# Designing a minibinder against a DUF1819 family protein

The target is a DUF1819 family protein from Clostridia.

Target sequence: MRIVGLDRFLKGEWLDKTMEIASNESDISLIRETLEEYLKQEIPGDITRRKARDKLMAIWVNIPEELECIKSEAIILSNKVFNQERLLLHWTMMFAVYPIFRDISTIIGAITDFQDDVTLSLVEKRIYEIWGERSTVKYAVQKIMSSMVDWQVLERRGNGKFKKKTPIKIENTSLKLLYLKAYLSVNNKDYIEFFKANNIKSVFPFEIQYKMEDFALSDEFALVKMGSDVAISLA

Starting binder sequence: MNSKEKAAVLKRILDALVDEQVDLKNGMLKIRAKIRRGEATDADRQRLKELREESDRVKAAWYYFKRFYDREMAKIAAQ

Predicted complex (target, then binder):
Amino acid sequence: MRIVGLDRFLKGEWLDKTMEIASNESDISLIRETLEEYLKQEIPGDITRRKARDKLMAIWVNIPEELECIKSEAIILSNKVFNQERLLLHWTMMFAVYPIFRDISTIIGAITDFQDDVTLSLVEKRIYEIWGERSTVKYAVQKIMSSMVDWQVLERRGNGKFKKKTPIKIENTSLKLLYLKAYLSVNNKDYIEFFKANNIKSVFPFEIQYKMEDFALSDEFALVKMGSDVAISLA
Amino acid sequence: MNSKEKAAVLKRILDALVDEQVDLKNGMLKIRAKIRRGEATDADRQRLKELREESDRVKAAWYYFKRFYDREMAKIAAQ
């Protein structure tokens, strides 16, 4: 039975602070201490604070070795991107680290292809088909969607009722390529068809349009002709 | 030529450069596969170097013409 993992409310400001600390320090113990001290101002309860701290550490600090290249690039980009596109850095890391986050993001993306309205109960119903009907899963959906309200990608419209806000347009090519690398990594793929890359459901809450030149001009990707189709391959 | 006509010509140039880059990178990919299999000759390695150098020139050319294209598109948007 899979571990749910991401089951805490995480403010966007806490994600930003964690990314900042991780970009300026490499000692894991010092990062943890610095983050804990910051969070004391935000979360008075010791148990609640440490649970949130541990999730933030798991997103930006204590990551699997295979994700270190993605993290390193995300940290470099954090010093270059300061507008609302910055959320994609956190999204990429949460997407890469937490399967529950991937699945919830995909479910919300699929629902909001047809309508802006999304309910807690509909997301729960869909996630139970993948993860089983467990109280920890229900709690995770509640906390992740509450966090999405704080991140201003969902708007709360009533008890258990949400509305998708205007998607965040990603124009920075390096951000678009970073997200795609994370997508390929977690799906154990070396390639994806060009048209499928432009139809990834888990791209919620972003608007990402990939262009041929994004890959042709990159040192990290190649475009490969596969009959009448074109595939994006890691170089 | 007016800005619309200039932008159209520049777009064709940019698209042609992307097509060239696709071909160059596919050629490099094939040779890198031979290297990984231990099947590459000295001629293959020299060709890889040449493809890489040409790919760099194509990339530089794309950025050169992109600046002119963006300028013409800005003029169109201001009309």

All structures here are computer-generated, and every effect on binding is a prediction from those structures, not a measurement.

## 1. K59R

Engagement of the target by the K59R variant is predicted to wane. In the starting design, K59 on the binder's second helix lies against the target's L217, hydrogen bonds to its backbone, and forms a salt bridge with the target's D219. With arginine, the binder has no reliably modelled position on the target.

Arginine keeps the positive charge but ends in a broad, flat group, so the site probably depends on the size and shape of lysine as well. The starting design is kept.

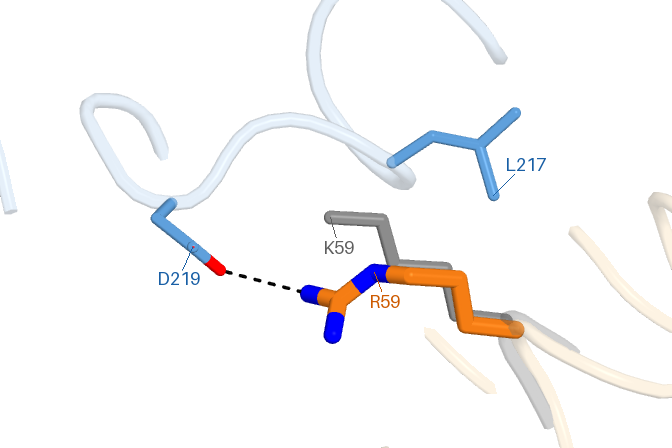
The K59R replacement near the target's L217 and D219, with the old side chain in gray, the new one in orange and target residues in blue. Throughout, dashed lines are the polar contacts of just the one model drawn; only those that persist from model to model count as bonds in the text.

## 2. N26I

If the binder is edited by N26I, it is expected to bind less strongly. N26, on the binder's first helix, hydrogen bonds to the backbone of L223, in a strand of the target. An isoleucine side chain cannot make that bond, and the mutant's placement becomes uncertain. Backbone groups exposed along a strand favor polar partners, which may be why asparagine suits this spot. N26 stays.

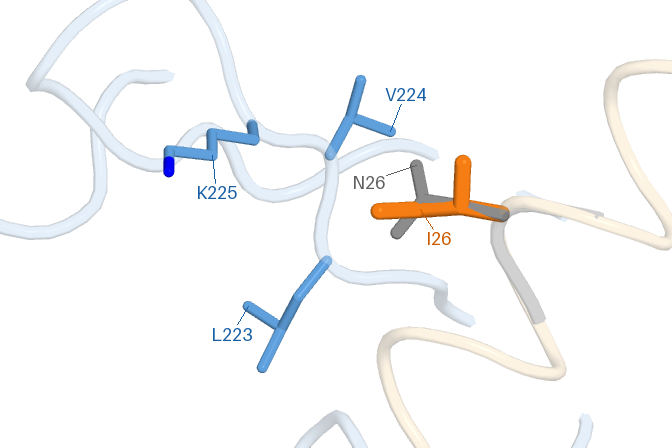
N26I, laid onto the earlier design's pose, beside the target's L223, V224 and K225.

## 3. K25A

Put simply, K25A is predicted to make the binder stick less tightly. K25 reaches from the binder's first helix to hydrogen bond with the backbone of the target's A216 and S218, where a helix gives way to a loop. The mutant yields no dependable model of the complex.

Backbone carbonyls at the end of a helix are natural partners for the charged tip of lysine. Alanine has neither the reach nor the hydrogen bond donor, which likely explains the loss. The replacement is dropped.

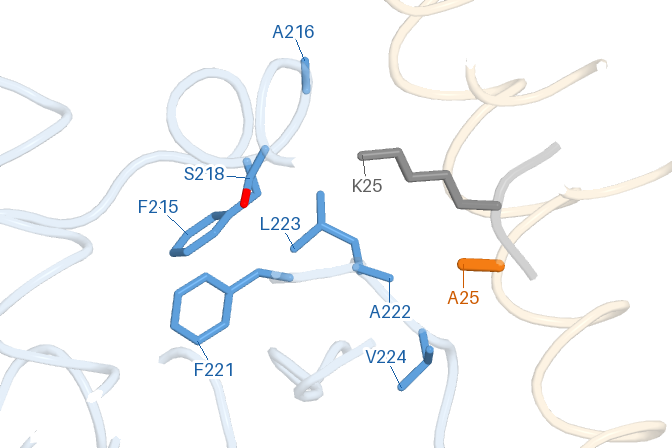
K25A with nearby target residues, including A216, S218 and F221.

## 4. V22F

The V22F variant loses predicted affinity. V22, on the binder's first helix, makes a hydrophobic contact with the target's L223. Phenylalanine is hydrophobic too, yet no clear binding arrangement emerges with it. A plausible reading is that the ring is too bulky for the space valine occupies. V22 is retained.

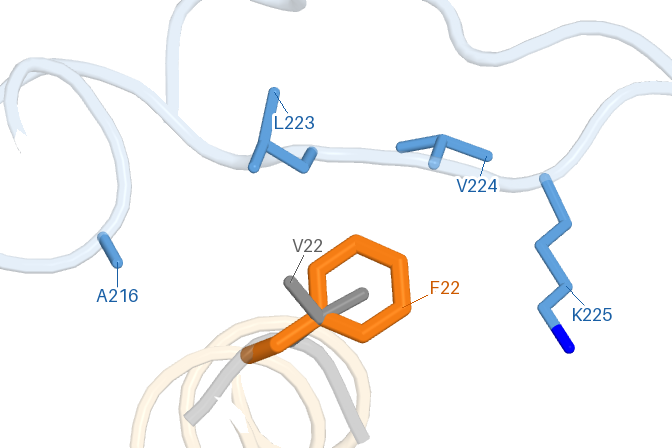
V22F near the target's A216, L223, V224 and K225.

## 5. V18N

Modelled engagement of the target weakens with V18N. The binder's V18, one helical turn before V22, rests against M212 and E213 in a helix of the target. With asparagine, the binder cannot be placed with any certainty.

The two side chains are similar in size, but an amide pays a price for leaving water unless it finds hydrogen bond partners. A nonpolar surface probably suits this patch better, and the design keeps V18.

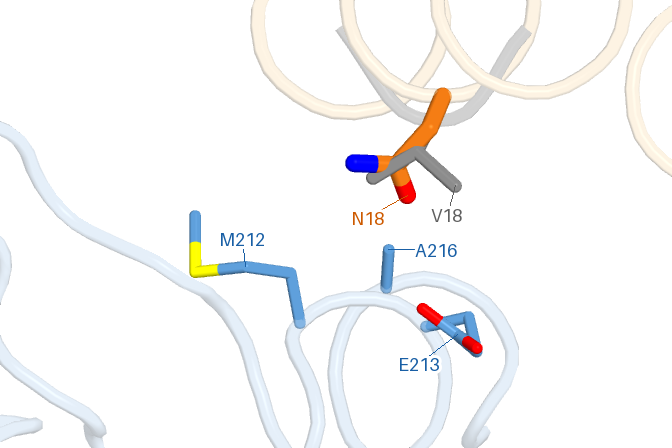
V18N, superimposed on the earlier design's pose, near the target's M212, E213 and A216.

## 6. V22A

Edited by V22A, the binder is expected to hold the target less strongly. Shortening the side chain removes the methyl groups available to touch the target's L223, and the modelled complex is again unreliable.

Both a larger and a smaller hydrophobic residue have now fared worse than valine. This suggests that the binder's position 22 needs a close match in size, so V22 remains.

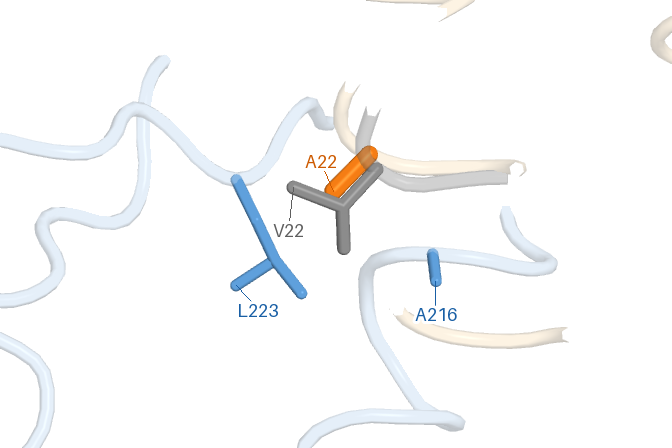
V22A beside the target's A216 and L223.

## 7. Q21F

In short, Q21F loosens the binder's predicted grip. Q21, on the binder's first helix, both touches the target's A216 and hydrogen bonds to its backbone. The phenylalanine mutant has no well-defined position on the target.

This replacement removes a polar group and also swaps a slender, flexible side chain for a rigid ring. The ring may fit poorly against A216, though this mutant alone cannot separate the two effects. It is not carried forward.

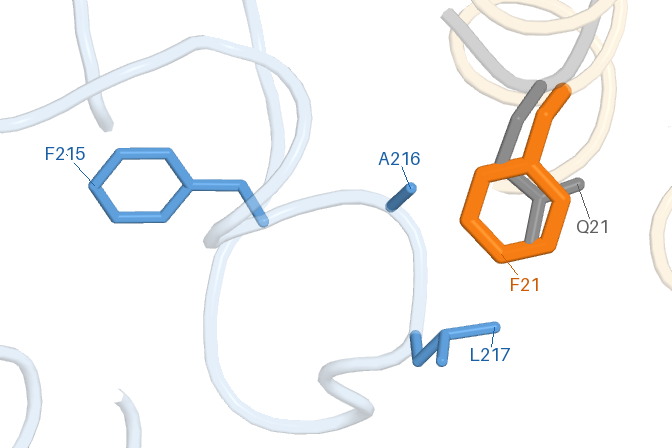
Q21F next to the target's F215, A216 and L217.

## 8. K25F

The K25F variant is predicted to lose affinity. Phenylalanine offers much more bulk than alanine, but it also cannot reproduce the hydrogen bonds from the binder's K25 to the target's A216 and S218 backbone. No convincing complex is obtained. Filling space is apparently not enough here, which points to the polar tip of lysine. K25 is kept.

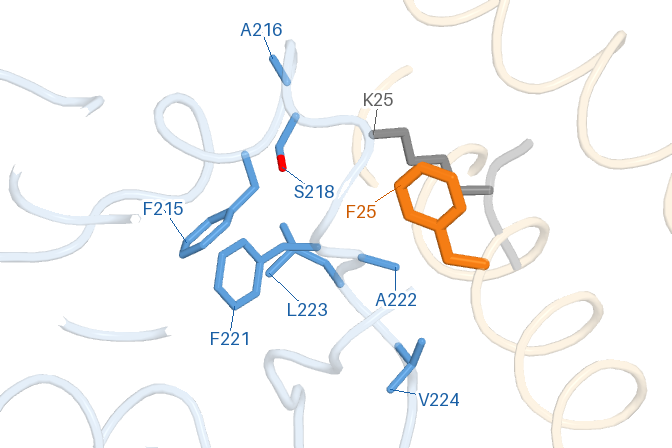
K25F among target residues that include A216, S218, F221 and L223.

## 9. D44E

Predicted engagement of the target by the D44E variant persists essentially unchanged. Position 44 lies on the binder's second helix, and neither aspartate nor glutamate makes a lasting contact with the target. A replacement that preserves charge away from the interface has little to disturb. The starting design is still the best design so far.

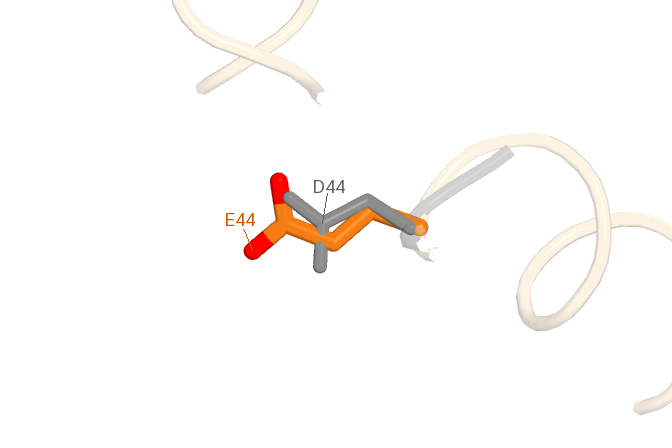
D44E, with no target residue close enough to be drawn.

## 10. V18W

With V18W, the binder is expected to bind less strongly. Tryptophan puts a large double ring where the binder's valine meets the target's M212 and E213, and the way the two proteins fit together becomes doubtful. Crowding is a likely cause. Taken with V18N, this suggests that position 18 needs to be both compact and nonpolar. Valine stays.

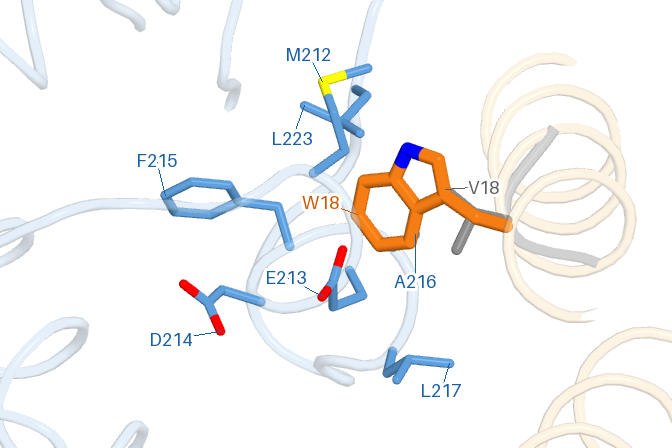
V18W, laid onto the earlier design's pose, near target residues that include M212, E213 and A216.

## 11. Q21M

Put simply, Q21M makes the binder stick far more tightly in the prediction. Methionine still lies against the target's A216, although it gives up glutamine's hydrogen bond to that residue's backbone.

Neighboring contacts shift too. The binder's V22 now touches the target's M212, and the binder's K25 gains a hydrogen bond to the backbone of the target's F215 and a contact with A216. The binder's N26 loses its hydrogen bond to the target's L223.

Methionine is nonpolar like phenylalanine, but slender and flexible like glutamine. It may therefore adapt to A216 and let the helix settle in a way the ring does not. The original hydrogen bond at position 21 appears dispensable. Q21M becomes the best design so far and the base for what follows.

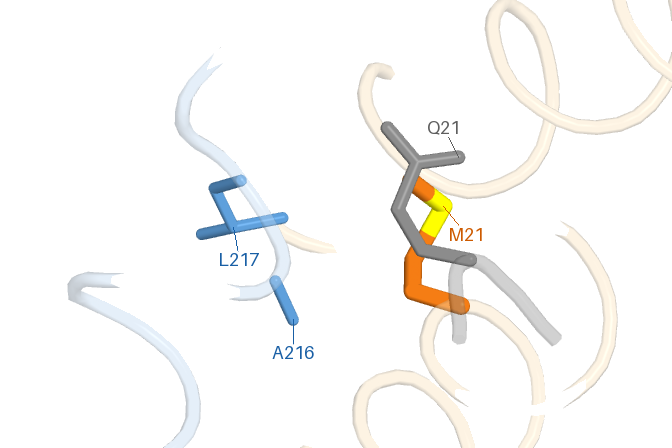
Q21M beside the target's A216 and L217.

## 12. N26F

The N26F variant, built on Q21M, loses a great deal of predicted affinity. In the best design so far, the binder's N26 lies against the target's K225 and hydrogen bonds to its backbone. Phenylalanine touches the target's V224 and K225 but makes no such bond.

The extra hydrophobic contact does not seem to pay for the lost polar one. As with N26I, the likely lesson is that this strand needs a hydrogen bonding partner. N26 is retained.

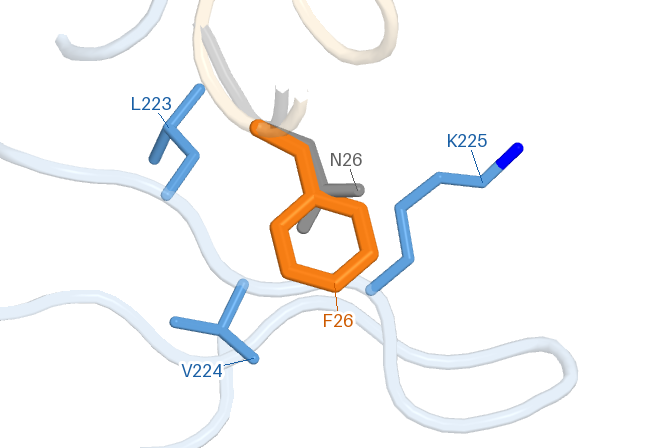
N26F near the target's L223, V224 and K225.

## 13. K25A with M21 present

Engagement of the target is predicted to fall sharply when K25A is made in the best design so far. Here the binder's K25 hydrogen bonds to the backbone of the target's F215, S218 and F221, and lies against A216 and L223. Alanine leaves the binder without a trustworthy placement. M21 apparently cannot compensate for losing a side chain that links the target's helix, loop and strand. K25 stays.

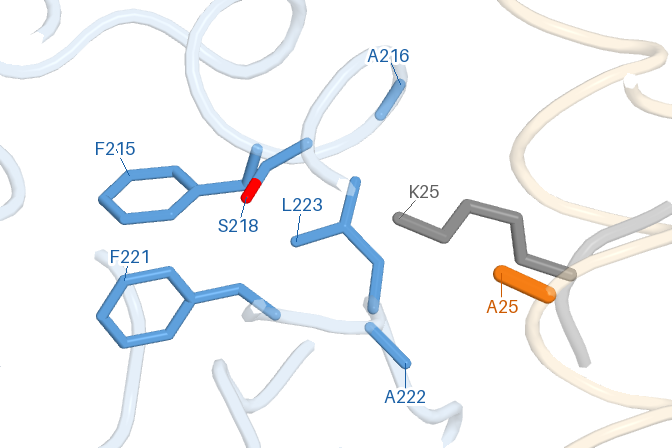
K25A in the M21 design, near the target's F215, A216, S218, F221 and L223.

## 14. K25S

If the binder is edited by K25S, it is expected to bind far less strongly. Serine can donate a hydrogen bond, but it is probably too short to reach the target's F215, S218 and F221 backbone or to cover A216 and L223. No credible complex results.

Together, alanine, phenylalanine and serine suggest that position 25 needs length and a hydrogen bonding tip in the same side chain. The lysine is kept.

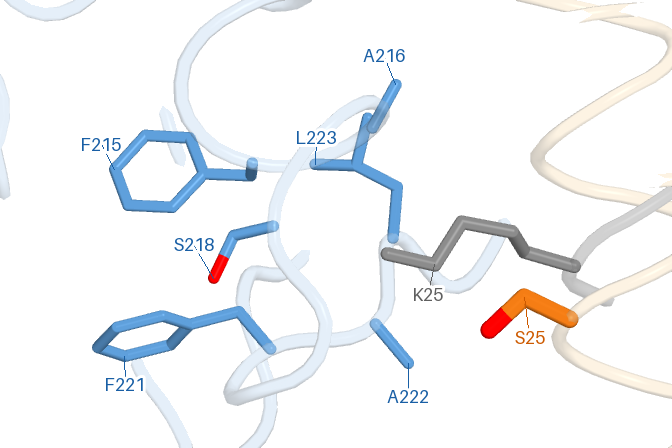
K25S with surrounding target residues, including F215, S218 and F221.

## 15. F68Q

Simply stated, F68Q leaves the binder's predicted hold about as it was. Position 68, on the binder's second helix, has no persistent contact with the target as either phenylalanine or glutamine. That probably explains why so large a chemical change matters so little to modelled binding. The replacement is not adopted.

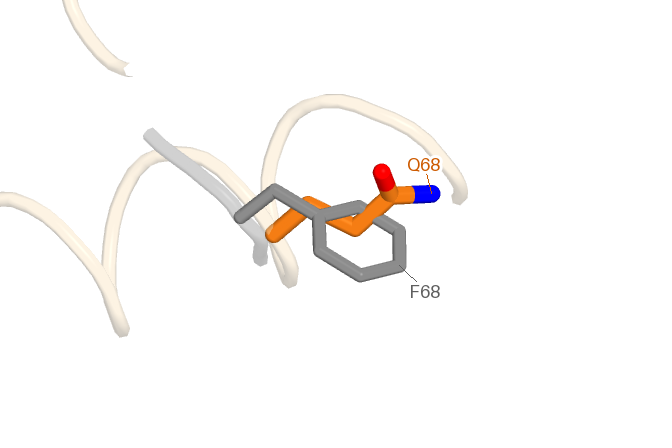
F68Q, with no target residue near enough to be shown.

## 16. L29A

The L29A variant gains a great deal of predicted affinity. L29, one turn beyond N26 on the binder's first helix, rests against the target's V224. Alanine only grazes the target's L223 and V224, and the binder's V22 also loses its contact with L223.

These reduced contacts do not explain the gain. One possibility is that leucine crowds the strand and alanine lets the helix sit more comfortably. L29A joins Q21M in the best design so far.

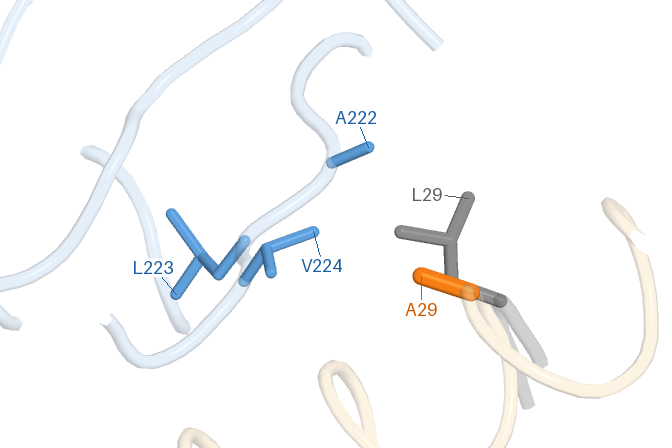
L29A near the target's A222, L223 and V224.

## 17. D23T

Modelled engagement of the target stays about the same with D23T. In the best design so far, D23 on the binder's first helix forms a salt bridge with the target's K225. Threonine makes a hydrogen bond to the same residue instead. A neutral polar partner seems to serve about as well as a charged one, and with no clear gain, D23 is kept.

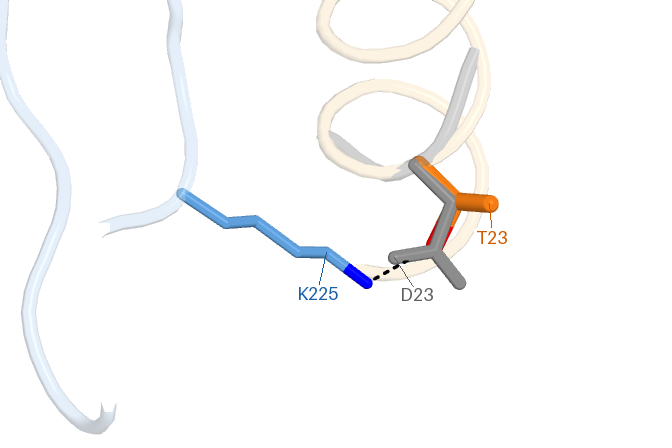
D23T beside the target's K225.

## What this target wants from a binder

The best design overall carries Q21M+L29A. It is predicted to bind far better than the starting design, and its interface is modelled with confidence.

Final binder sequence: MNSKEKAAVLKRILDALVDEMVDLKNGMAKIRAKIRRGEATDADRQRLKELREESDRVKAAWYYFKRFYDREMAKIAAQ

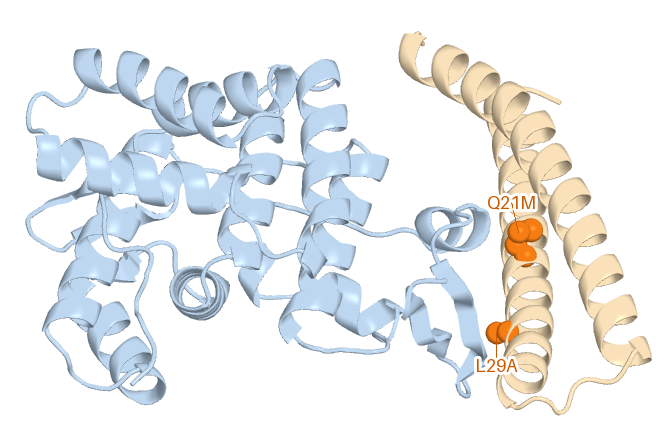
The whole final complex, with the target in pale blue, the binder in pale orange and the side chains that differ from the start as orange spheres.

The predictions favor a first helix that presents modestly sized nonpolar side chains to the target. The binder's V18 meets the target's M212 and E213, its V22 meets M212 and K225, and its flexible M21 covers A216. At the binder's position 29, near the target's V224, alanine is preferred to leucine.

They also favor polar side chains that reach the target's backbone. The binder's K25 bonds to F215, S218 and F221, and its N26 bonds to K225. Either aspartate or threonine at the binder's position 23 can partner the target's K225.

On the second helix, lysine is favored over arginine at position 59, facing the target's L217 and D219. The binder's W62 rests on the target's E213 and L217, although no replacement tests its importance. The replacements at binder positions 44 and 68 make little predicted difference.

The predictions argue against aromatic rings at binder positions 18, 21, 22, 25 and 26. They also disfavor asparagine at 18, alanine at 22, a short side chain at 25, and a nonpolar one at 26.